Student: The target is an anti-sigma factor from Actinomycetes: MAWTRQDQPQQAGTTEPRPDVELRLPAESVYAAVVRTTAAGLAARLDFTIDDIEDLRIAMSEATALVIPTADPGSDVFCRFTFGPGAGLLTVEIEAETTDEPTLDPNGFAWQVLDTLAQDASARSGDGRFAIRFTVRSQLAPQMSGPDR

The starting nanobody, numbered sequentially along its chain, is: EVQLVESGGGLVQPGGSLRLSCAASGFTLSSHSMSWVRQAPGKGLEWIGRINYGGYTYYNPSLKSLVTISRDNSKNTLYLQMNSLRAEDTATYYCARSRWNIVGKIPNGLDDLDYWGQGTTVTVSS

Every structure and outcome here is a prediction, with no laboratory measurement behind it.

The first trial is Y56->R in the binder's CDR2, where the tyrosine rests against target P106 and hydrogen-bonds to target N107. Does this variant lose predicted affinity?

Tutor: Yes, affinity is predicted to fall, so Y56 stays. The variant has no reliable placement on the target. A flexible, charged arginine is probably a poor substitute for a flat ring lying against proline.

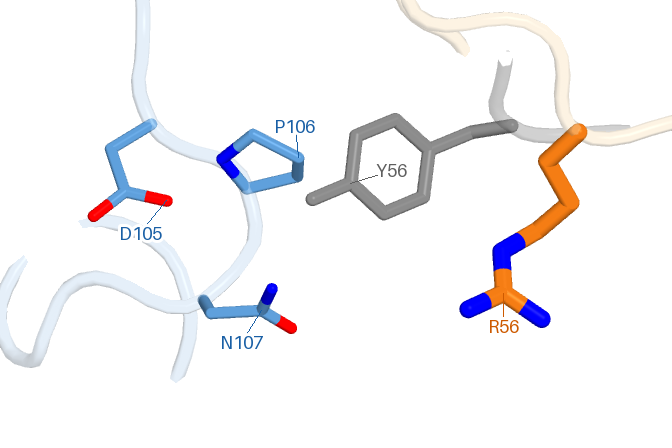
Y56->R beside target D105, P106 and N107, with the old side chain gray, the new one orange and target residues blue. Here and below, any dashes link polar atoms that lie close in one sampled model; the discussion ignores those that don't recur across predictions.

Student: Next is N101->D in CDR3, where the backbone hydrogen-bonds to that of target S125. True or false: this variant is expected to outperform the start.

Tutor: True, it is predicted to bind better and becomes the best design so far. The backbone bond survives, the pose shifts, and salt bridges appear from binder R99 to target D127 and from binder D112 to target R124. The benefit may therefore be indirect, through better charge pairing elsewhere.

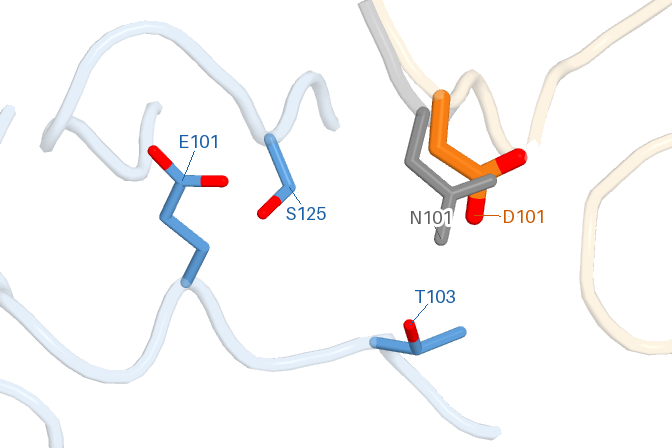
N101->D with target E101, T103 and S125.

Student: With D101 carried forward, Y58->H changes a CDR2 tyrosine that only grazes target P106. Assess whether it damages binding.

Tutor: It does; predicted binding suffers badly, and no dependable pose emerges. So light a contact hardly explains so large a loss. Perhaps the tyrosine supports the binder's own loops.

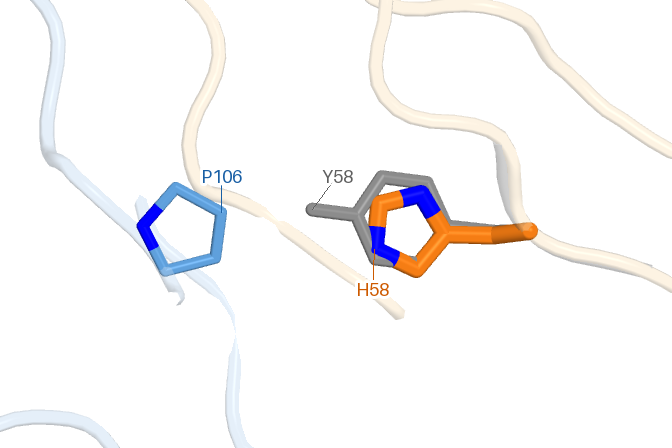
Y58->H, laid onto the earlier design's pose, near target P106.

Student: Y58->K puts lysine at that same spot on the edge of target P106. Say whether it raises binding.

Tutor: It doesn't; it sharply lowers predicted binding and leaves the placement uncertain. Neither a smaller ring nor a charged chain replaces this tyrosine, suggesting that its size and shape matter.

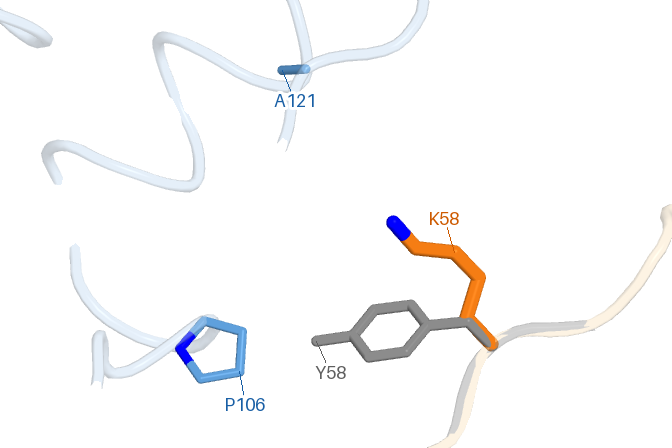
Y58->K, laid onto the earlier design's pose, with target P106 and A121.

Student: P107->R replaces a CDR3 proline that sits against target D120. Does the variant lose affinity?

Tutor: Yes, modelled affinity drops. The arginine hydrogen-bonds to target T135, and binder W100 gains contact with target D127. Those additions don't explain a loss, but proline's rigidity may be worth more to the loop than a new bond.

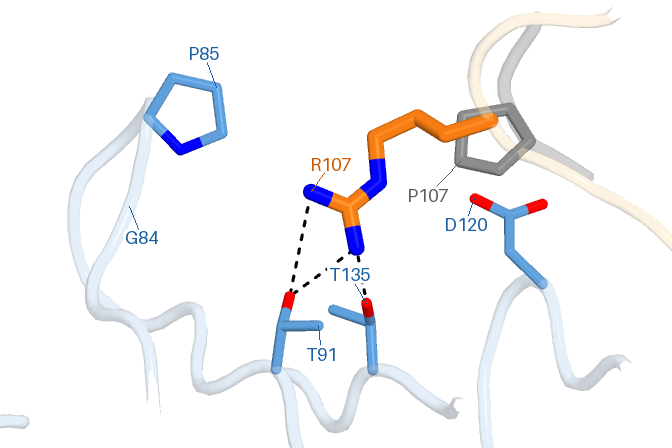
P107->R among target G84, P85, T91, D120 and T135.

Student: V103->H changes a CDR3 valine that nestles against target L104, P106 and W111 while its backbone pairs with target A123. True or false: the variant would outperform the best design so far.

Tutor: False, it is predicted to underperform by a wide margin, with no trustworthy pose. Those target side chains form a nonpolar patch, which likely suits compact valine better than a larger, polar histidine.

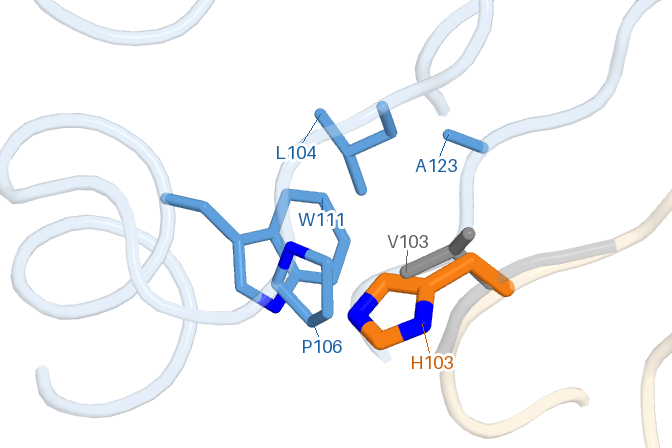
V103->H with target L104, P106, W111 and A123.

Student: D114->E lengthens a CDR3 residue whose backbone hydrogen-bonds to that of target R5. Assess whether this damages binding.

Tutor: It does; computed binding suffers. The glutamate loses that bond and merely brushes target Q8, while the pose shifts and binder W100 loses contact with target G126. Even with the charge unchanged, an extra methylene seems enough to disturb the fit.

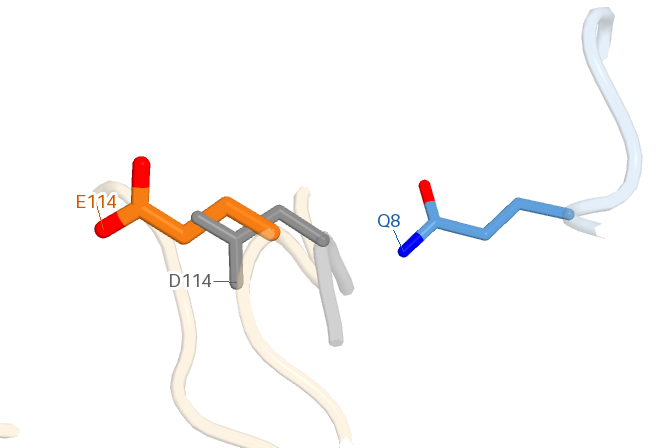
D114->E near target Q8.

Student: R99->P replaces the CDR3 arginine that forms a salt bridge with target D127. Say whether it raises binding.

Tutor: It doesn't; predicted binding is far lower, and the complex has no clear arrangement. Proline removes the charge and also constrains the backbone, so either change could be responsible.

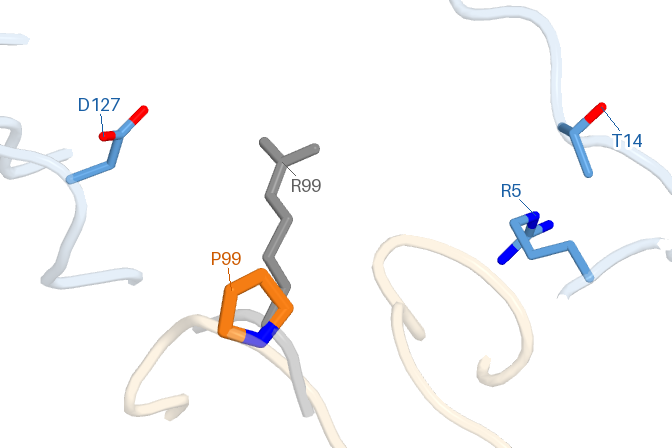
R99->P with target R5, T14 and D127.

Student: V103->F offers an aromatic ring to the valine's partners, target L104, P106 and W111. Does this variant lose affinity?

Tutor: Yes, a large loss is predicted, without a reliable pose. Being hydrophobic is apparently not enough. The ring may be too bulky to fit while the backbone pairs with target A123.

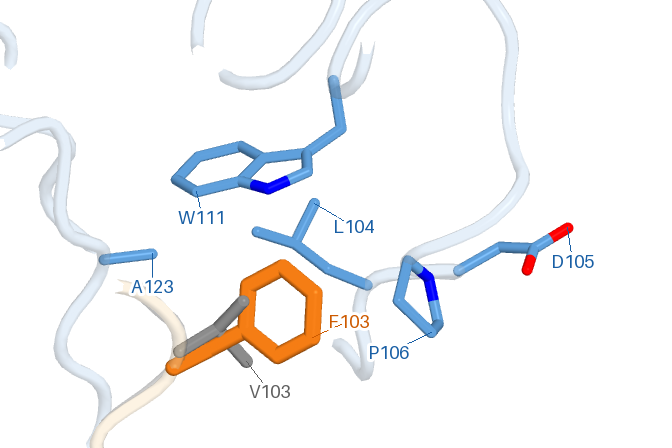
V103->F with target L104, D105, P106, W111 and A123.

Student: V103->D stays nearer valine's size, facing the same nonpolar patch. True or false: it would bind better than the best design so far.

Tutor: False, it is expected to bind far worse, and its contacts cannot be assigned with confidence. Burying a carboxylate there would likely strip away its water without supplying a compensating charge.

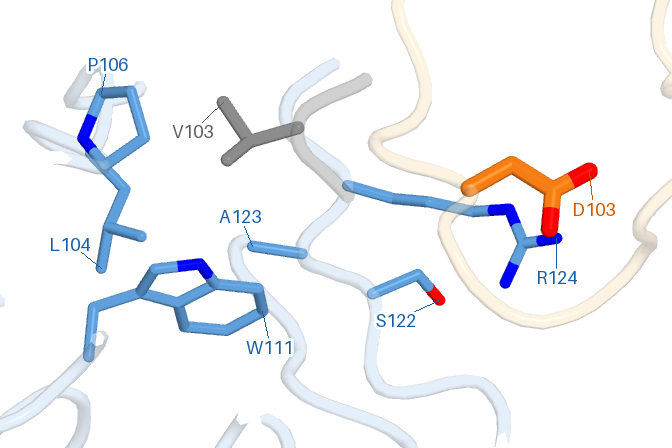
V103->D, laid onto the earlier design's pose, with target L104, P106, W111 and S122 to R124.

Student: Y115->H alters the end of CDR3, where the tyrosine leans on target T4. Assess whether it damages binding.

Tutor: It doesn't; predicted binding is stable, though with no gain Y115 stays. The histidine makes no lasting target contact, the pose shifts, and binder W100 picks up target D127. Either the tyrosine's contact matters little or the rearrangement offsets its loss.

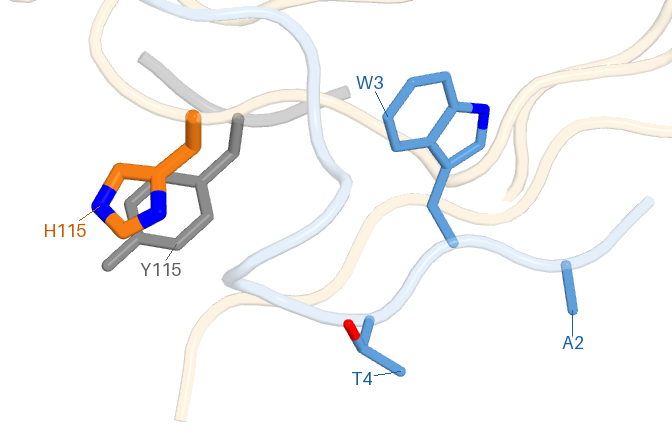
Y115->H beside target A2, W3 and T4.

Student: G104->Y adds a large side chain where a CDR3 glycine lightly touches target W111, A121 and S122. Say whether it raises binding.

Tutor: It doesn't; modelled binding falls steeply, with no convincing pose. Binder V103 and K105 on either side both pair with the target's backbone, so glycine probably permits a close approach that tyrosine blocks.

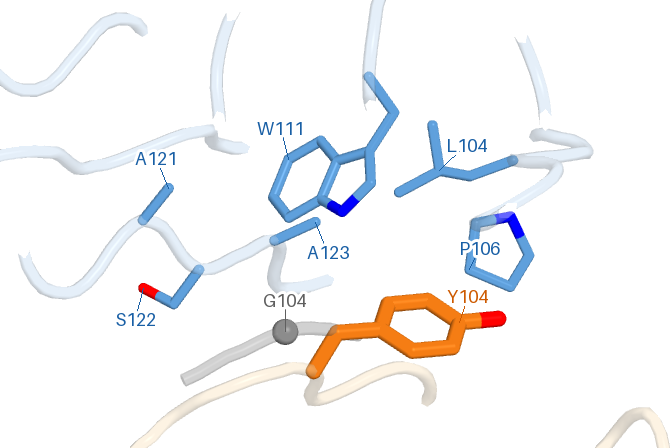
G104->Y with target L104, P106, W111 and A121 to A123.

Student: N108->R changes a CDR3 asparagine with no persistent target contact. Does the variant lose affinity?

Tutor: Yes, predicted affinity drops greatly, and the binder's placement becomes uncertain. The contacts don't explain this. Asparagine might help the loop turn, but that is conjecture.

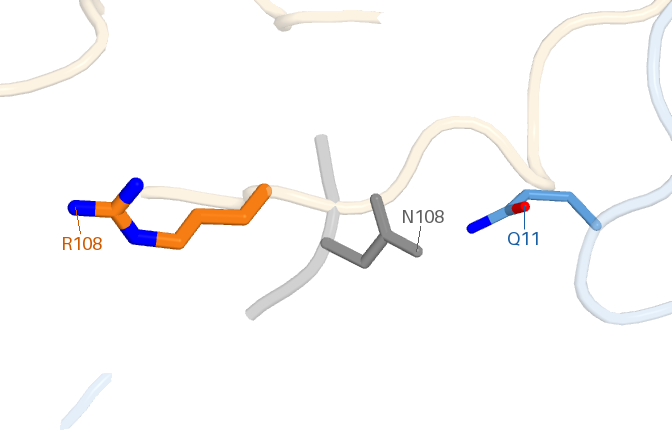
N108->R, laid onto the earlier design's pose, near target Q11.

Student: G109->P changes the next CDR3 residue, which also lacks a steady partner on the target. True or false: the variant would outperform the best design so far.

Tutor: True, it is predicted to outperform it, and P109 is carried forward with D101. The proline makes no steady target contact in this variant either. It plausibly stiffens the loop in a shape suited to binding.

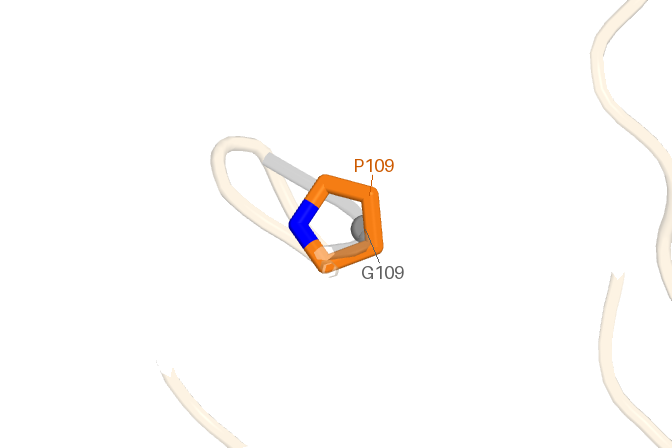
G109->P, with no target residue close enough to be drawn.

Student: On that new background, Y56->D replaces the CDR2 ring lying against target P106. Assess whether it damages binding.

Tutor: It does; binding is predicted to weaken. Aspartate only skims target P106, and the pose shifts. Both a positive and a negative replacement fare worse here, which points to the lost ring packing as the shared cause.

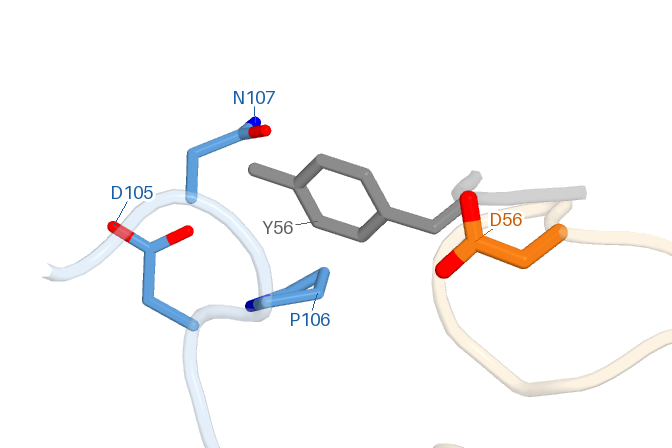
Y56->D with target D105, P106 and N107.

Student: V103->Y returns to the valine that contacts target L104, P106 and W111. Say whether this mutation raises binding.

Tutor: It doesn't; it lowers computed binding. In a shifted pose, tyrosine keeps target L104 and P106 and the backbone bond to target A123, but loses target W111. Bulk again seems unfavorable. The loss is milder than with phenylalanine, but the binder now carries P109, so the hydroxyl cannot be credited.

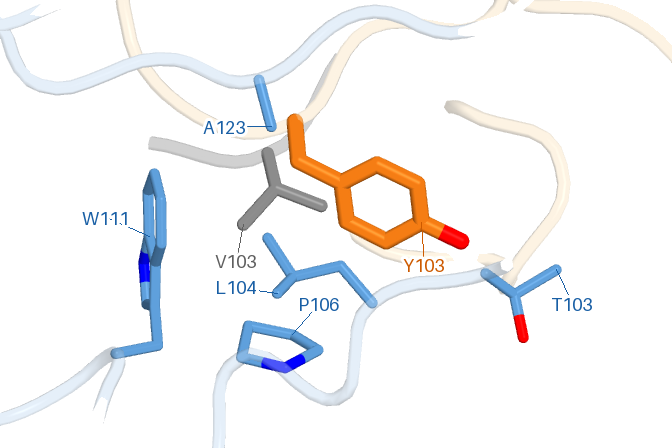
V103->Y with target T103, L104, P106, W111 and A123.

Student: G104->Y comes up again, now with P109 present and the glycine still just brushing target W111, A121 and S122. Does the variant lose affinity?

Tutor: Yes, the predicted loss is again large, and no pose is dependable. The same result on both backgrounds supports the idea that this position needs glycine's small size or backbone freedom.

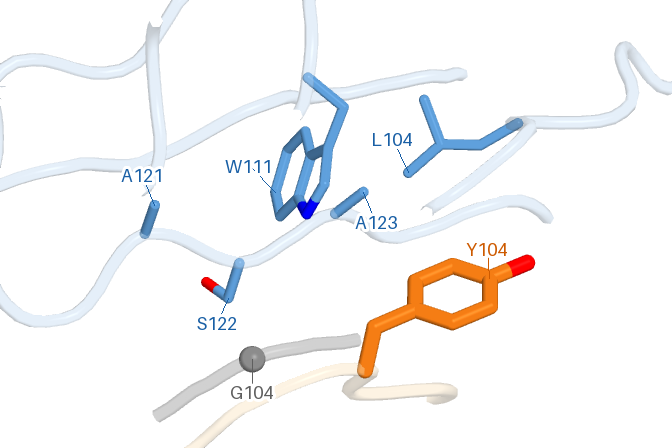
G104->Y with target L104, W111, A121, S122 and A123.

Student: Y53->S shrinks a CDR2 tyrosine that presses against target T103. True or false: this variant would outperform the best design so far.

Tutor: True, predicted binding improves, and S53 is kept. Serine hydrogen-bonds to target T103, while binder K105 settles against target D120 and recovers a salt bridge also seen in the start. A small hydroxyl side chain suits threonine and may let the binder seat more closely.

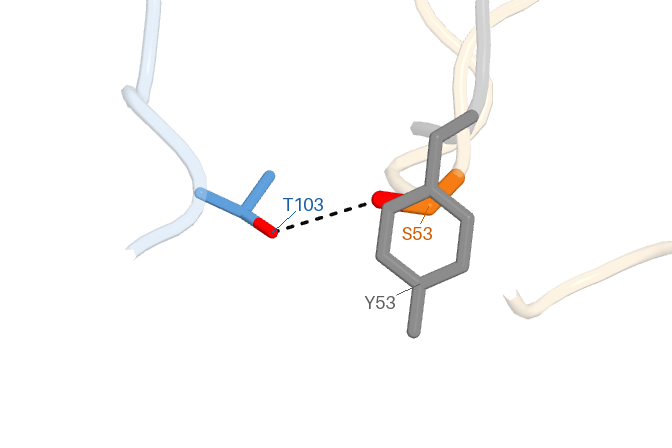
Y53->S beside target T103.

Student: Which design is best overall?

Tutor: The one combining N101->D, G109->P and Y53->S: EVQLVESGGGLVQPGGSLRLSCAASGFTLSSHSMSWVRQAPGKGLEWIGRINSGGYTYYNPSLKSLVTISRDNSKNTLYLQMNSLRAEDTATYYCARSRWDIVGKIPNPLDDLDYWGQGTTVTVSS

It is predicted to bind far better than the start, with moderate confidence in the modelled interface.

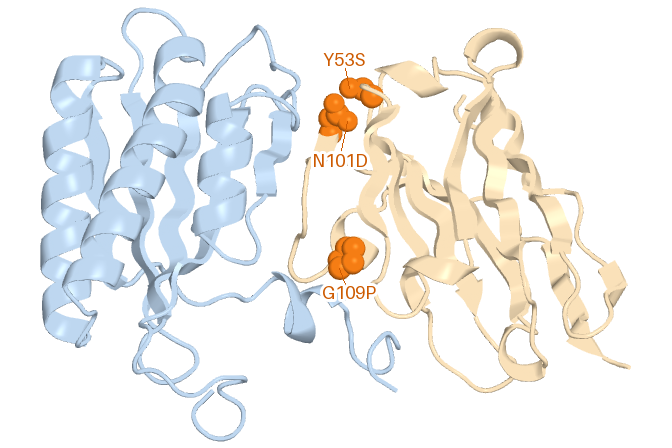
The whole final complex, with the target pale blue, the binder pale orange, and the side chains from Y53->S, N101->D and G109->P as orange spheres.

Student: What does this target want from a binder?

Tutor: The predictions favor a CDR3 that runs along the target's strand, with the backbones of binder D101, V103 and K105 bonding to target S125, A123 and A121. Binder W100 lies across target R124 to G126 and R129. Along this stretch of the binder, they favor aspartate at 101, which in the final model also hydrogen-bonds to target T103, compact nonpolar valine at 103 for target L104, P106 and W111, and glycine at 104. Binder K105 supplies a positive charge for target D120.

In CDR2, they favor a small hydrogen-bonding residue at 53 and tyrosines at 56 and 58, near target P106. In the final model, binder W47 and P109 also meet target W3, while binder L110 and D111 engage target R5, though of these only position 109 is varied.

The predictions argue against bulk or charge at binder 103, a large side chain at 104, charged replacements for the tyrosines at 56 and 58, proline at 99, and lengthening D114. They also favor keeping binder P107, N108 and P109, which probably shape the loop: a residue with little target contact is not necessarily free to change.